# Editing a nanobody against an EAL domain

The starting design is a 115-residue nanobody that sits against a mostly helical face of an EAL domain, from the class I c-di-GMP-specific phosphodiesterase family (possibly an inactive member) of the Terrabacteria group. Every structure and effect described here is computed, and none has been confirmed by experiment.

Target sequence: MSEFLNTAENISVYGFAASDLNKALQNNEFALHYQPQVSAKTGAMVGFEALIRWNHPMFGLIAPGDFIPLAEESGFILQMGDWVVKTACEQIKQWHLRFGKGLKVAVNLSIKQFSDQLLVENIKNALENTGLDPHYLELELTESVTGNMELIMNTVKKLKALGVGISIDDFGRGYSSLYFLKELEIDKLKLDRSFIIDIHKKKDQTIVQSMLLMAKGLKLEVVAEGIETKEQMEIFAKECDYLQGFYICKPLPKREIEKLLRKRVRAS

Starting nanobody: QVQLQESGGGLVQAGGSLRLSCAASGSILTINGITWYRQAPGKQREWVATMLGNGYTDYASSVEGRFTLSRDNAKNTVYLQMNSLKPEDTAVYYCNLEKSGRNYWGQGTQVTVSS

The two are predicted to dock like this:
């Protein structure tokens, strides 16, 4: 699951309340896992998507779909989101110091965070406090974001002014895809997983080709996410700039990523 | 341009403690980070610990819980407190400082832990 906004029906499995999330944060039960993104042309690692996980003392590892909807409904997503950005910036800067610069980190933003008047300032502080060059931080918005478009546009403009990257996740799934491209200053599109799964269908091939042509004309980079098979990788490596998915590497804890980074430095 | 001088190494018995210092010739208030590495004879250089400019620290699993980073901004010095030392900790210890996109290295200090 690369998108934390679309599994609300799972909340009832555990019966969590907002107070459980606050306790989890205070008890250091949240962690980030990192999923590598690779260049389609070279296969080289270019960065990571940071994905929150909850290490629950009773239930073990809980995926975002089982708690993010509660965080959004309760407003806790503001505190959680600030923690995610801070943690991701600290972690990627640590890796830059140990393994060299060049790797980016992408962090998901919830629509609820756009209503926080402190969002831009908190991201600015995370960058300044770590000394991370802003172009190594990318913020991912889902296409299904709804709300005040004027607020979204103004906030994205301020974020771009910091020097961070902006990408649209799950592109092609929502109702406002072209409107987003028209109105927002973005750098990258992430193709919705359904097009990756259905790439054998003629209709999906045609739609994907049209989206890629549009992205090229707008000078946007394209990520194919959810790559699960060698065939999918081979098809999308020809068409996209970057690839992500379990066939390449599943999301891993920081110490497992560090094993990959040691190998990368040794091979180069 | 920054010059670094490590000190505090020496011979110590297993279970003992040492405090290494990395003294910088200029202010450490504006650094991006300081990293300690070590290299034992015949082995590759190994990451030990890093402190970011904002004070965030991380440690290699082999030393976590035994080694602690600290800093004294007035003396432009970062410290590595090494407790519960083991013979496996024997190495030359180097500090690296990143400031303004440049890396600076000290000459190293020898730590020898006898059994």
């Amino acid at each position: 699951m690369s998108e934390f906004l679309n599994t609300a029906e799972n909340i009832s499995v555990y019966g969590f309340a907002a107070s459980d999330l606050n306790k989890a944060l205070q008890n250091n039960e949240f962690a980030l896992h990192y999923q590598p993104q690779v260049s389609a042309k070279t296969g080289a690692m270019v960065g990571f998507e940071a994905l929150i996980r909850w290490n629950h003392p009773m239930f073990g590892l809980i995926a975002p779909g089982d708690f993010i909807p509660l965080a959004e409904e309760s407003g806790f997503i503001l505190q959680m989101g600030d923690w995610v950005v801070k943690t991701a910036c600290e972690q990627i800067k640590q890796w830059h110091l140990r393994f060299g610069k060049g790797l980016k980190v992408a962090v998901n933003l919830s629509i609820k965070q756009f209503s926080d008047q402190l969002l831009v300032e908190n991201i600015k502080n995370a960058l300044e406090n770590t000394g991370l060059d802003p172009h190594y931080l990318e913020l991912e918005l889902t296409e299904s974001v709804t709300g005040n478009m004027e607020l979204i546009m103004n906030t994205v403009k301020k974020l771009k002014a910091l020097g961070v990257g902006i990408s649209i996740d799950d592109f092609g799934r929502g109702y406002s895809s072209l409107y987003f491209l028209k109105e927002l200053e973005i750098d990258k599109l992430k193709l919705d997983r359904s097009f990756i799964i259905d790439i054998h269908k003629k209709k999906d091939q045609t739609i994907v080709q049209s989206m890629l042509l549009m992205a090229k004309g707008l000078k946007l980079e394209v990520v194919a996410e959810g790559i699960e098979t060698k065939e999918q990788m081979e098809i999308f490596a020809k068409e996209c700039d970057y690839l992500q998915g379990f066939y390449i590497c599943k999301p891993l804890p920081k110490r497992e990523i560090e094993k990959l980074l040691r190998k990368r430095v040794r091979a180069s | 341009q920054v010059q670094l001088q490590e000190s505090g190494g020496g011979l110590v018995q297993a279970g003992g403690s040492l405090r290494l210092s990395c003294a910088a010739s200029g202010s450490i208030l504006t650094i991006n980070g300081i990293t300690w590495y070590r290299q034992a004879p015949g082995k590759q250089r190994e990451w030990v610990a890093t402190m970011l400019g904002n004070g965030y620290t991380d440690y290699a699993s082999s030393v976590e819980g035994r080694f602690t980073l600290s800093r004294d901004n007035a003396k432009n010095t970062v410290y590595l407190q090494m407790n519960s030392l083991k013979p496996e900790d024997t190495a030359v210890y180097y500090c690296n400082l990143e400031k303004s996109g440049r890396n600076y290295w000290g000459q190293g200090t020898q730590v020898t832990v006898s059994s």

Residues are numbered sequentially along each chain, with no antibody numbering scheme.

CDR2 supplies most of the interface. Its Thr50, Leu52 and Tyr56 lie along the target helix carrying Glu90, Lys93, Gln94 and Leu97, while its Asn54 meets target Asn129. Binder Asp58 forms salt bridges with target Lys254 and Arg255, close to the like-charged Glu258, and the backbone of binder Tyr59 hydrogen-bonds to Arg255.

Elsewhere, Asn32 in CDR1 rests on target Lys93, and Glu98 in CDR3 pairs with target Lys93 and Lys101. From the framework, Trp47 leans on target Arg98 and Gln44 hydrogen-bonds to target Arg266.

Each candidate makes one edit to the current lead, initially the starting design, and is compared with it.

## Asp58Ser

Following Asp58Ser in CDR2, the nanobody is predicted to bind much more weakly. Aspartate offers a negative charge to target Lys254 and Arg255, which a short, neutral serine cannot do. The candidate has no reliable placement on the target, suggesting that these salt bridges anchor the complex. Asp58 stays.

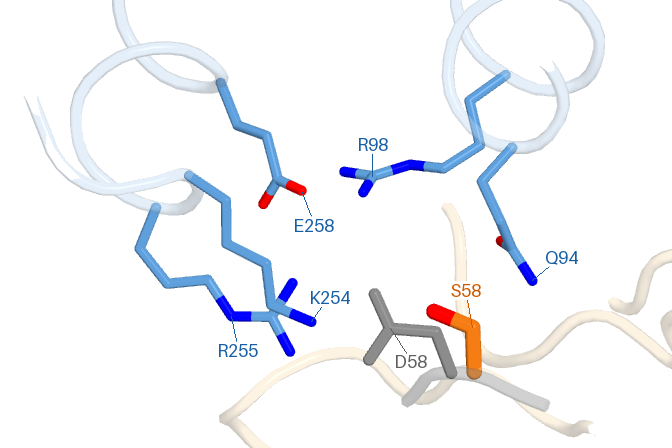
Asp58Ser overlaid on the earlier pose, with the old side chain gray, the new one orange, and target residues including Lys254, Arg255 and Glu258 blue. These views use one predicted model apiece and draw its polar contacts as dashes; a bond that most other predictions lack is treated as absent in the text.

## Ile31Val

The Ile31Val variant performs far better than the current lead in the prediction. Neither side chain at this CDR1 position keeps steady contact with the target. Elsewhere, binder Asn54 gains a backbone-to-backbone hydrogen bond with target Asn129, and binder Asn32 stops packing against target Lys93. Trimming one methyl group may let the loops settle differently, though that is an inference. This candidate becomes the current lead.

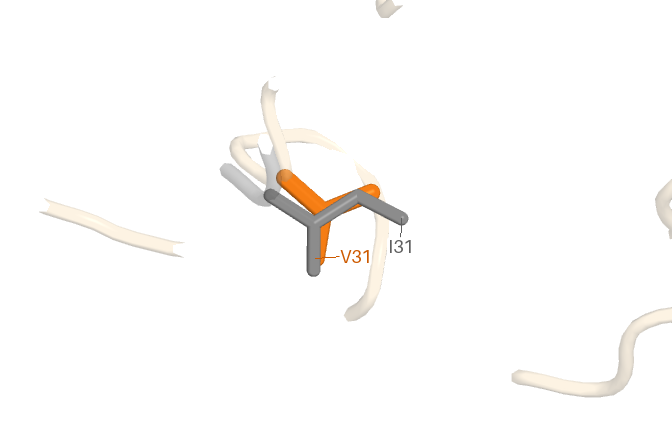
Ile31Val, with no target residue near enough to be drawn.

## Asn32Asp

When Asn32Asp is introduced into CDR1, predicted binding is weakened. Both side chains only graze target Lys93, Leu97, Thr130 and Gly131, so the contacts do not explain the loss. The neutral amide may support the loop in a way that a carboxylate cannot. The edit is dropped.

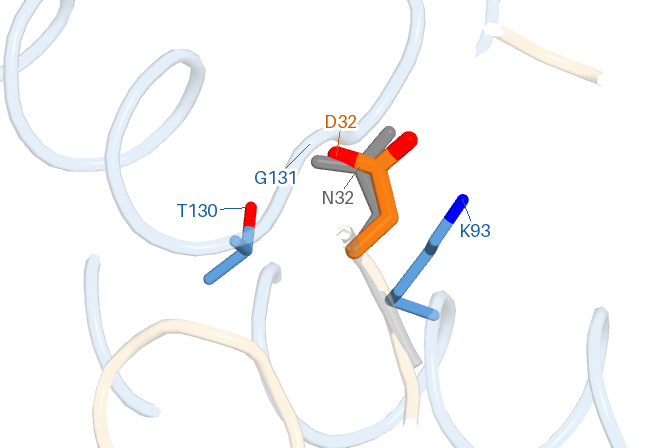
Asn32Asp beside target Lys93, Thr130 and Gly131.

## Gly33Met

Following Gly33Met, binding is expected to be much weaker. This CDR1 glycine just brushes target Leu97, and with methionine no dependable pose emerges. The long side chain may crowd the target helix, or the loop may need a backbone shape that glycine adopts easily. Gly33 is kept.

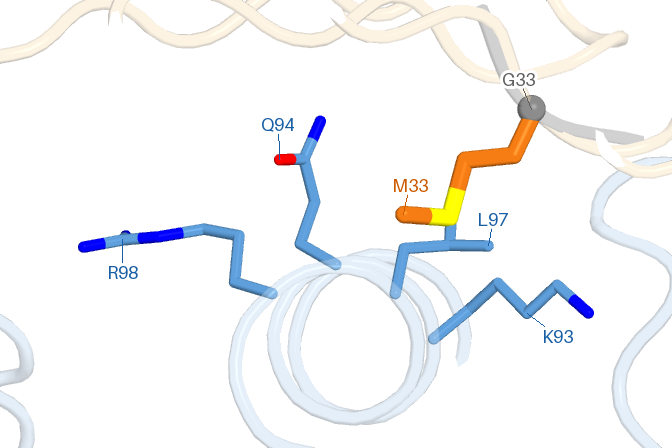
Gly33Met overlaid on the earlier pose, near target Lys93, Gln94, Leu97 and Arg98.

## Tyr59Arg

Against the target, the modelled Tyr59Arg variant does worse than the current lead. This CDR2 position hydrogen-bonds to target Arg255 through its backbone, and the bond survives, leaving the decline unexplained by contacts. Extra positive charge near a basic patch is one possible cause. Tyr59 remains.

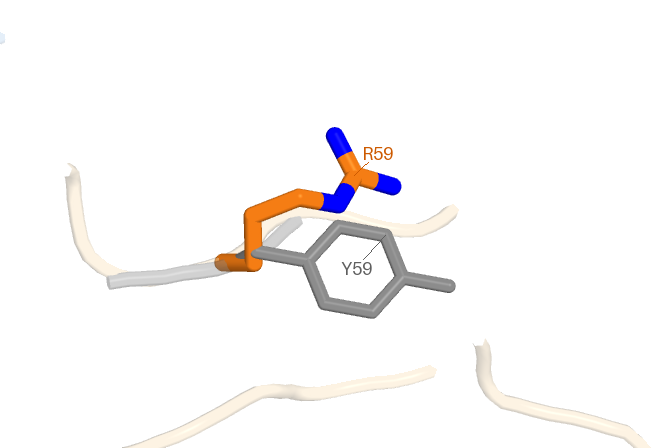
Tyr59Arg, with no target residue within drawing range.

## Asp58Trp

With Asp58Trp in the current lead, predicted binding is greatly weakened, and the nanobody's position becomes uncertain. A bulky indole replaces the carboxylate that pairs with target Lys254 and Arg255. Since little serine also fares badly here, lost charge is a simpler explanation than crowding alone. The edit is discarded.

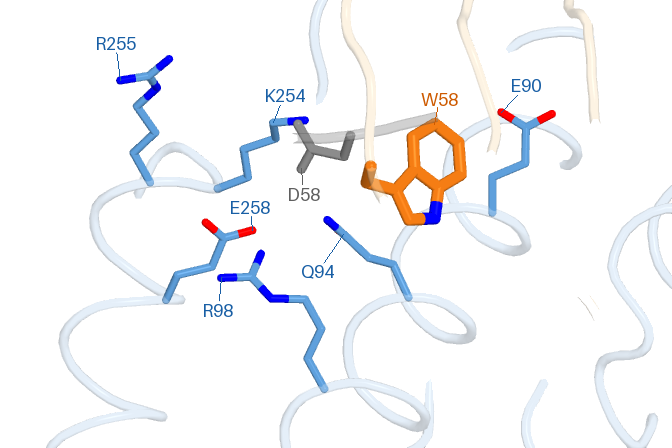
Asp58Trp among target Gln94, Arg98, Lys254, Arg255 and Glu258.

## Asn32Gly

Following Asn32Gly, the nanobody is computed to bind much more weakly. Asparagine makes only glancing contact around target Lys93 and Thr130, yet without it there is no trustworthy pose. Glycine may loosen CDR1. Together with the aspartate result, this suggests that the amide matters more than its light contacts imply. Asn32 stays.

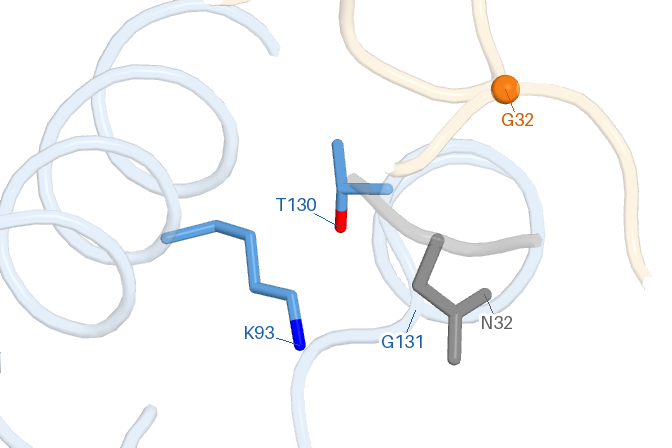
Asn32Gly overlaid on the earlier pose, beside target Lys93, Thr130 and Gly131.

## Leu52Ala

The Leu52Ala variant is predicted to perform far worse than the current lead. This CDR2 leucine nestles against target Glu90, Lys93, Gln94 and Thr130, polar residues whose carbon atoms can still offer a surface for nonpolar packing. Alanine's lone methyl probably fills too little of that space, and the candidate finds no settled pose. It is set aside.

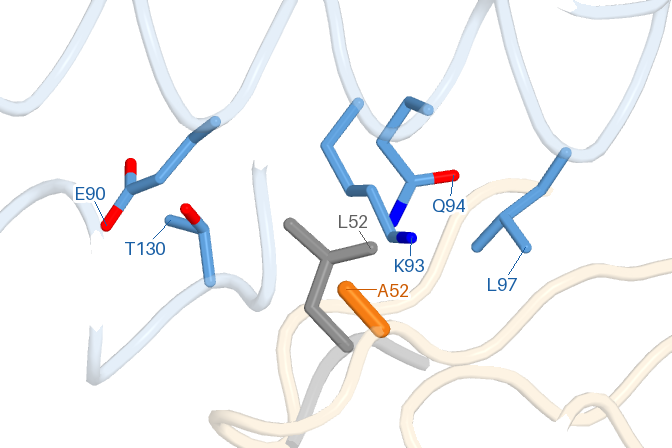
Leu52Ala facing target Glu90, Lys93, Gln94, Leu97 and Thr130.

## Thr57Asn

When Thr57Asn is introduced into CDR2, modelled binding is sharply weakened. Both residues make only faint contact with target Gln94, but the nanobody shifts on the target. Threonine's branched side chain favors an extended backbone, so it may help position its binder neighbors Tyr56 and Asp58. Thr57 is retained.

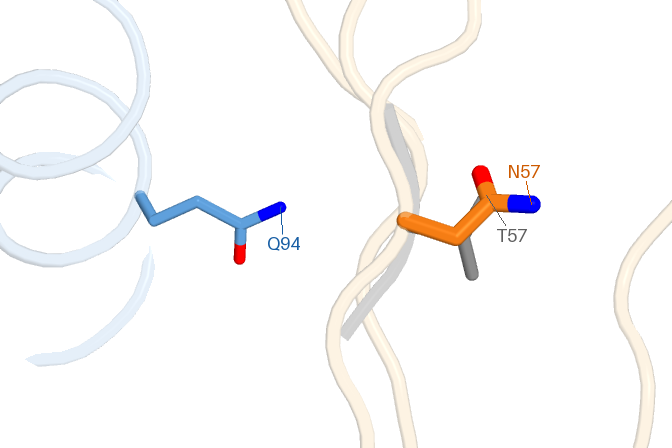
Thr57Asn near target Gln94.

## Asp58Phe

Following Asp58Phe, predicted binding is much weaker. The phenyl ring cannot replace the salt bridges to target Lys254 and Arg255, and no reliable pose is found. Small polar and large aromatic replacements alike give large losses, which points to the negative charge they all lack. Asp58 stays.

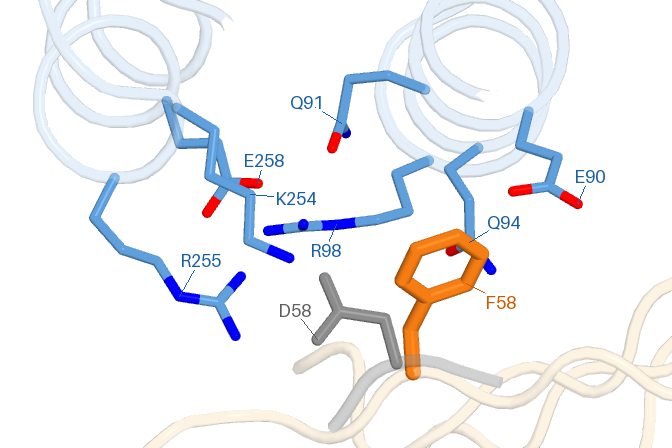
Asp58Phe overlaid on the earlier pose, near target Gln94, Arg98, Lys254, Arg255 and Glu258.

## Leu52Arg

The computed Leu52Arg variant fares far worse than the current lead. Arginine might seem a natural partner for target Glu90, but the surface that leucine covers also includes the positive Lys93. A long, charged side chain probably fits poorly into this close-packed spot, and the complex has no well-defined arrangement. The edit is dropped.

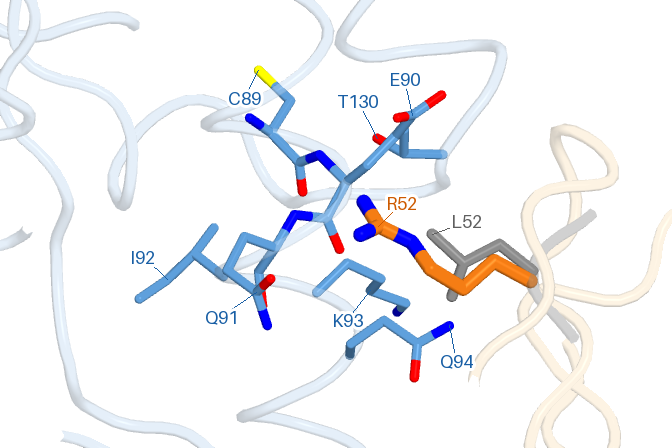
Leu52Arg overlaid on the earlier pose, against target Glu90, Lys93, Gln94 and Thr130.

## Asn54Ser

When Asn54Ser is introduced into CDR2, predicted binding is improved. Serine keeps what asparagine has in the current lead: a hydrogen bond to target Glu90, plus packing and a backbone-to-backbone bond with target Asn129. Around target Gln94, binder Asp58 gains a hydrogen bond, while Thr50 loses its backbone bond and Leu52 its packing.

The smaller polar residue may do the same job with less crowding. This candidate becomes the current lead, carrying Ile31Val + Asn54Ser.

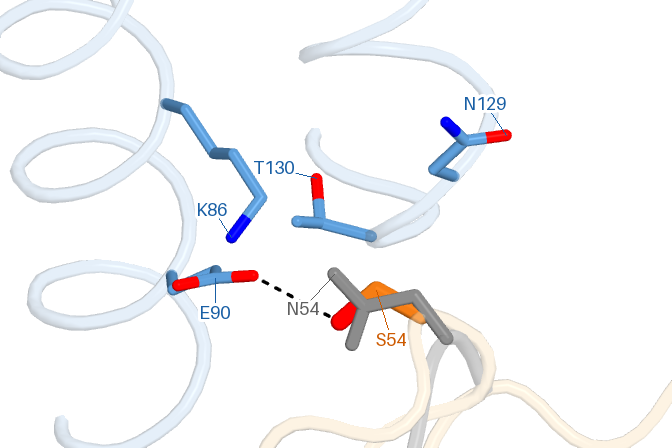
Asn54Ser beside target Lys86, Glu90, Asn129 and Thr130.

## Leu52Glu

Following Leu52Glu, the nanobody is expected to bind much more weakly. Where leucine lies against target Glu90 and Lys93, glutamate appears in a different pose altogether, forming salt bridges with target Arg98 and Arg262 near the like-charged Glu258. The original site probably disfavors a carboxylate beside Glu90. New salt bridges are no sign of progress in themselves, and the edit is discarded.

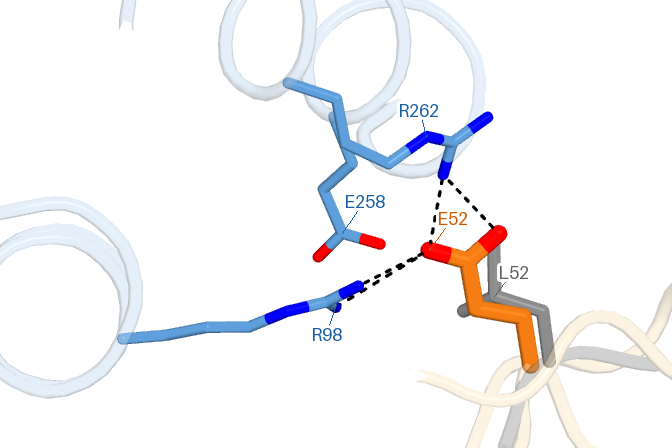
Leu52Glu with the old binder overlaid on the new pose, near target Arg98, Glu258 and Arg262.

## Ser54Trp

Against the target, the Ser54Trp variant is predicted to do far worse than the current lead. Serine hydrogen-bonds to target Glu90 while its backbone sits against that of target Asn129. Tryptophan is probably too large for so close an approach, and the candidate cannot be placed with confidence. Ser54 stays.

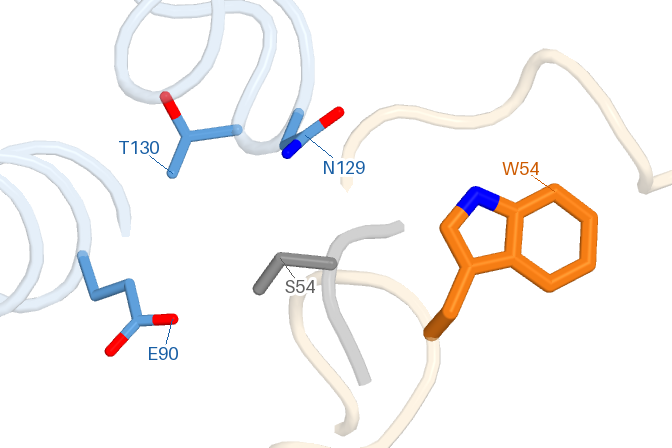
Ser54Trp overlaid on the earlier pose, near target Glu90, Asn129 and Thr130.

## Tyr56Asn

With Tyr56Asn in CDR2, computed binding is left essentially unchanged. Tyrosine lies against target Glu90 and Gln94, whereas asparagine keeps the Glu90 packing and hydrogen-bonds to Gln94. Binder Leu52 regains its packing on Gln94, and binder Asp58 loses its bond to that residue. These exchanges appear to balance, so the ring seems dispensable. With no clear gain, the current lead keeps Tyr56.

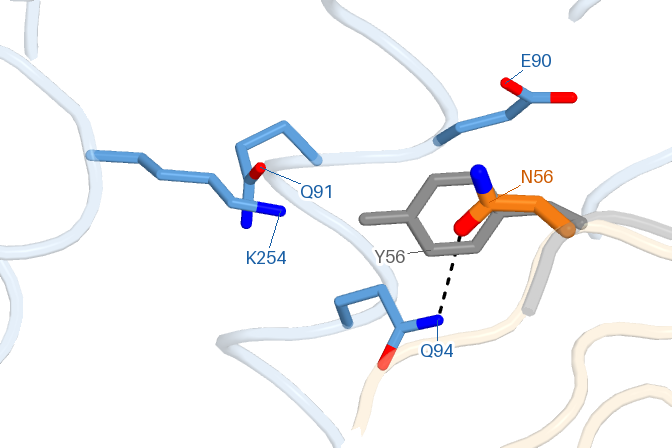
Tyr56Asn beside target Glu90, Gln91, Gln94 and Lys254.

## Ser54Leu

Following Ser54Leu, modelled binding is much weaker, with no credible pose. Leucine adds bulk beside target Asn129 and has no side-chain group that can hydrogen-bond to target Glu90. It is similar in size to the tolerated asparagine, so polarity probably matters here as well as space. The edit is dropped.

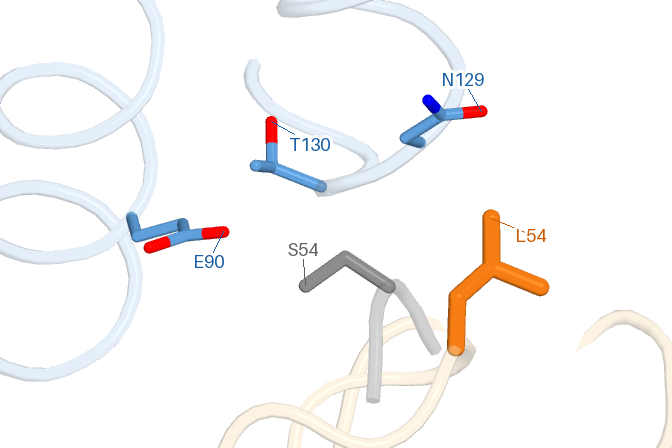
Ser54Leu near target Glu90, Asn129 and Thr130.

## Leu52Val

The Leu52Val variant performs better than the current lead in the prediction. Valine keeps leucine's packing on target Glu90 and Lys93 and adds Gln94. Binder Thr50 recovers its backbone bond to Gln94 and packs against target Leu97, while binder Ser54 settles against Glu90. In exchange, binder Tyr37 loses a hydrogen bond to the Leu97 backbone, and binder Asp58 loses its bond to Gln94.

Valine may let CDR2 sit more snugly while still filling space that alanine leaves empty. The edit is carried forward.

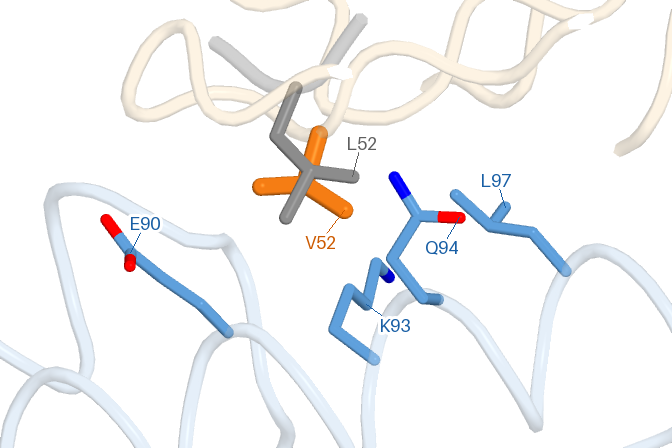
Leu52Val against target Glu90, Lys93, Gln94 and Leu97.

## The final design

The best design overall is Ile31Val + Leu52Val + Asn54Ser. It is predicted to bind far better than the starting design, and its interface is modelled with confidence.

Final nanobody: QVQLQESGGGLVQAGGSLRLSCAASGSILTVNGITWYRQAPGKQREWVATMVGSGYTDYASSVEGRFTLSRDNAKNTVYLQMNSLKPEDTAVYYCNLEKSGRNYWGQGTQVTVSS

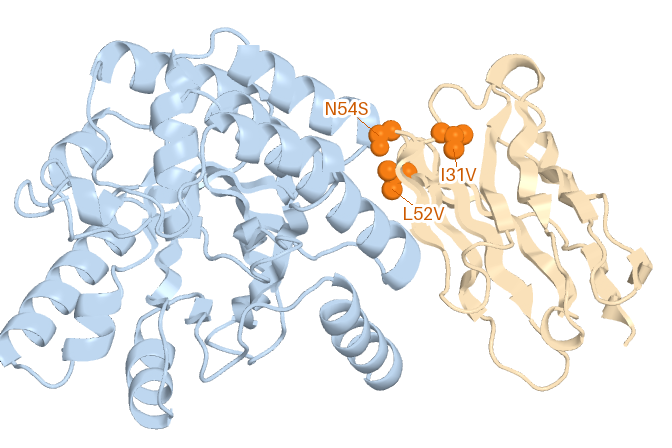
The final complex, with the target pale blue, the binder pale orange and the side chains of Ile31Val + Leu52Val + Asn54Ser as orange spheres.

## What this target wants from a binder

The predictions favor a CDR2 that fits closely along the target helix from Glu90 to Arg98. Binder position 52 wants a compact, branched, nonpolar side chain, with valine ahead of leucine. Position 54 wants a small polar one, preferably serine, that bonds to target Glu90 and lets the backbone meet target Asn129. Position 58 wants aspartate's negative charge opposite target Lys254 and Arg255. Position 56 is more forgiving and accepts tyrosine or asparagine.

Binder Trp47 and Thr50 complete the packing along the helix, and binder Glu98 pairs with target Lys93, although none of these three is varied here. Positions with little side-chain contact matter too: the predictions favor Val31, Asn32, Gly33, Thr57 and Tyr59 on the binder.

The changes to avoid are a neutral residue at 58, alanine or a charge at 52, and large or nonpolar side chains at 54 or 33. Every predicted gain comes from a modest trim that preserves the side chain's chemical character.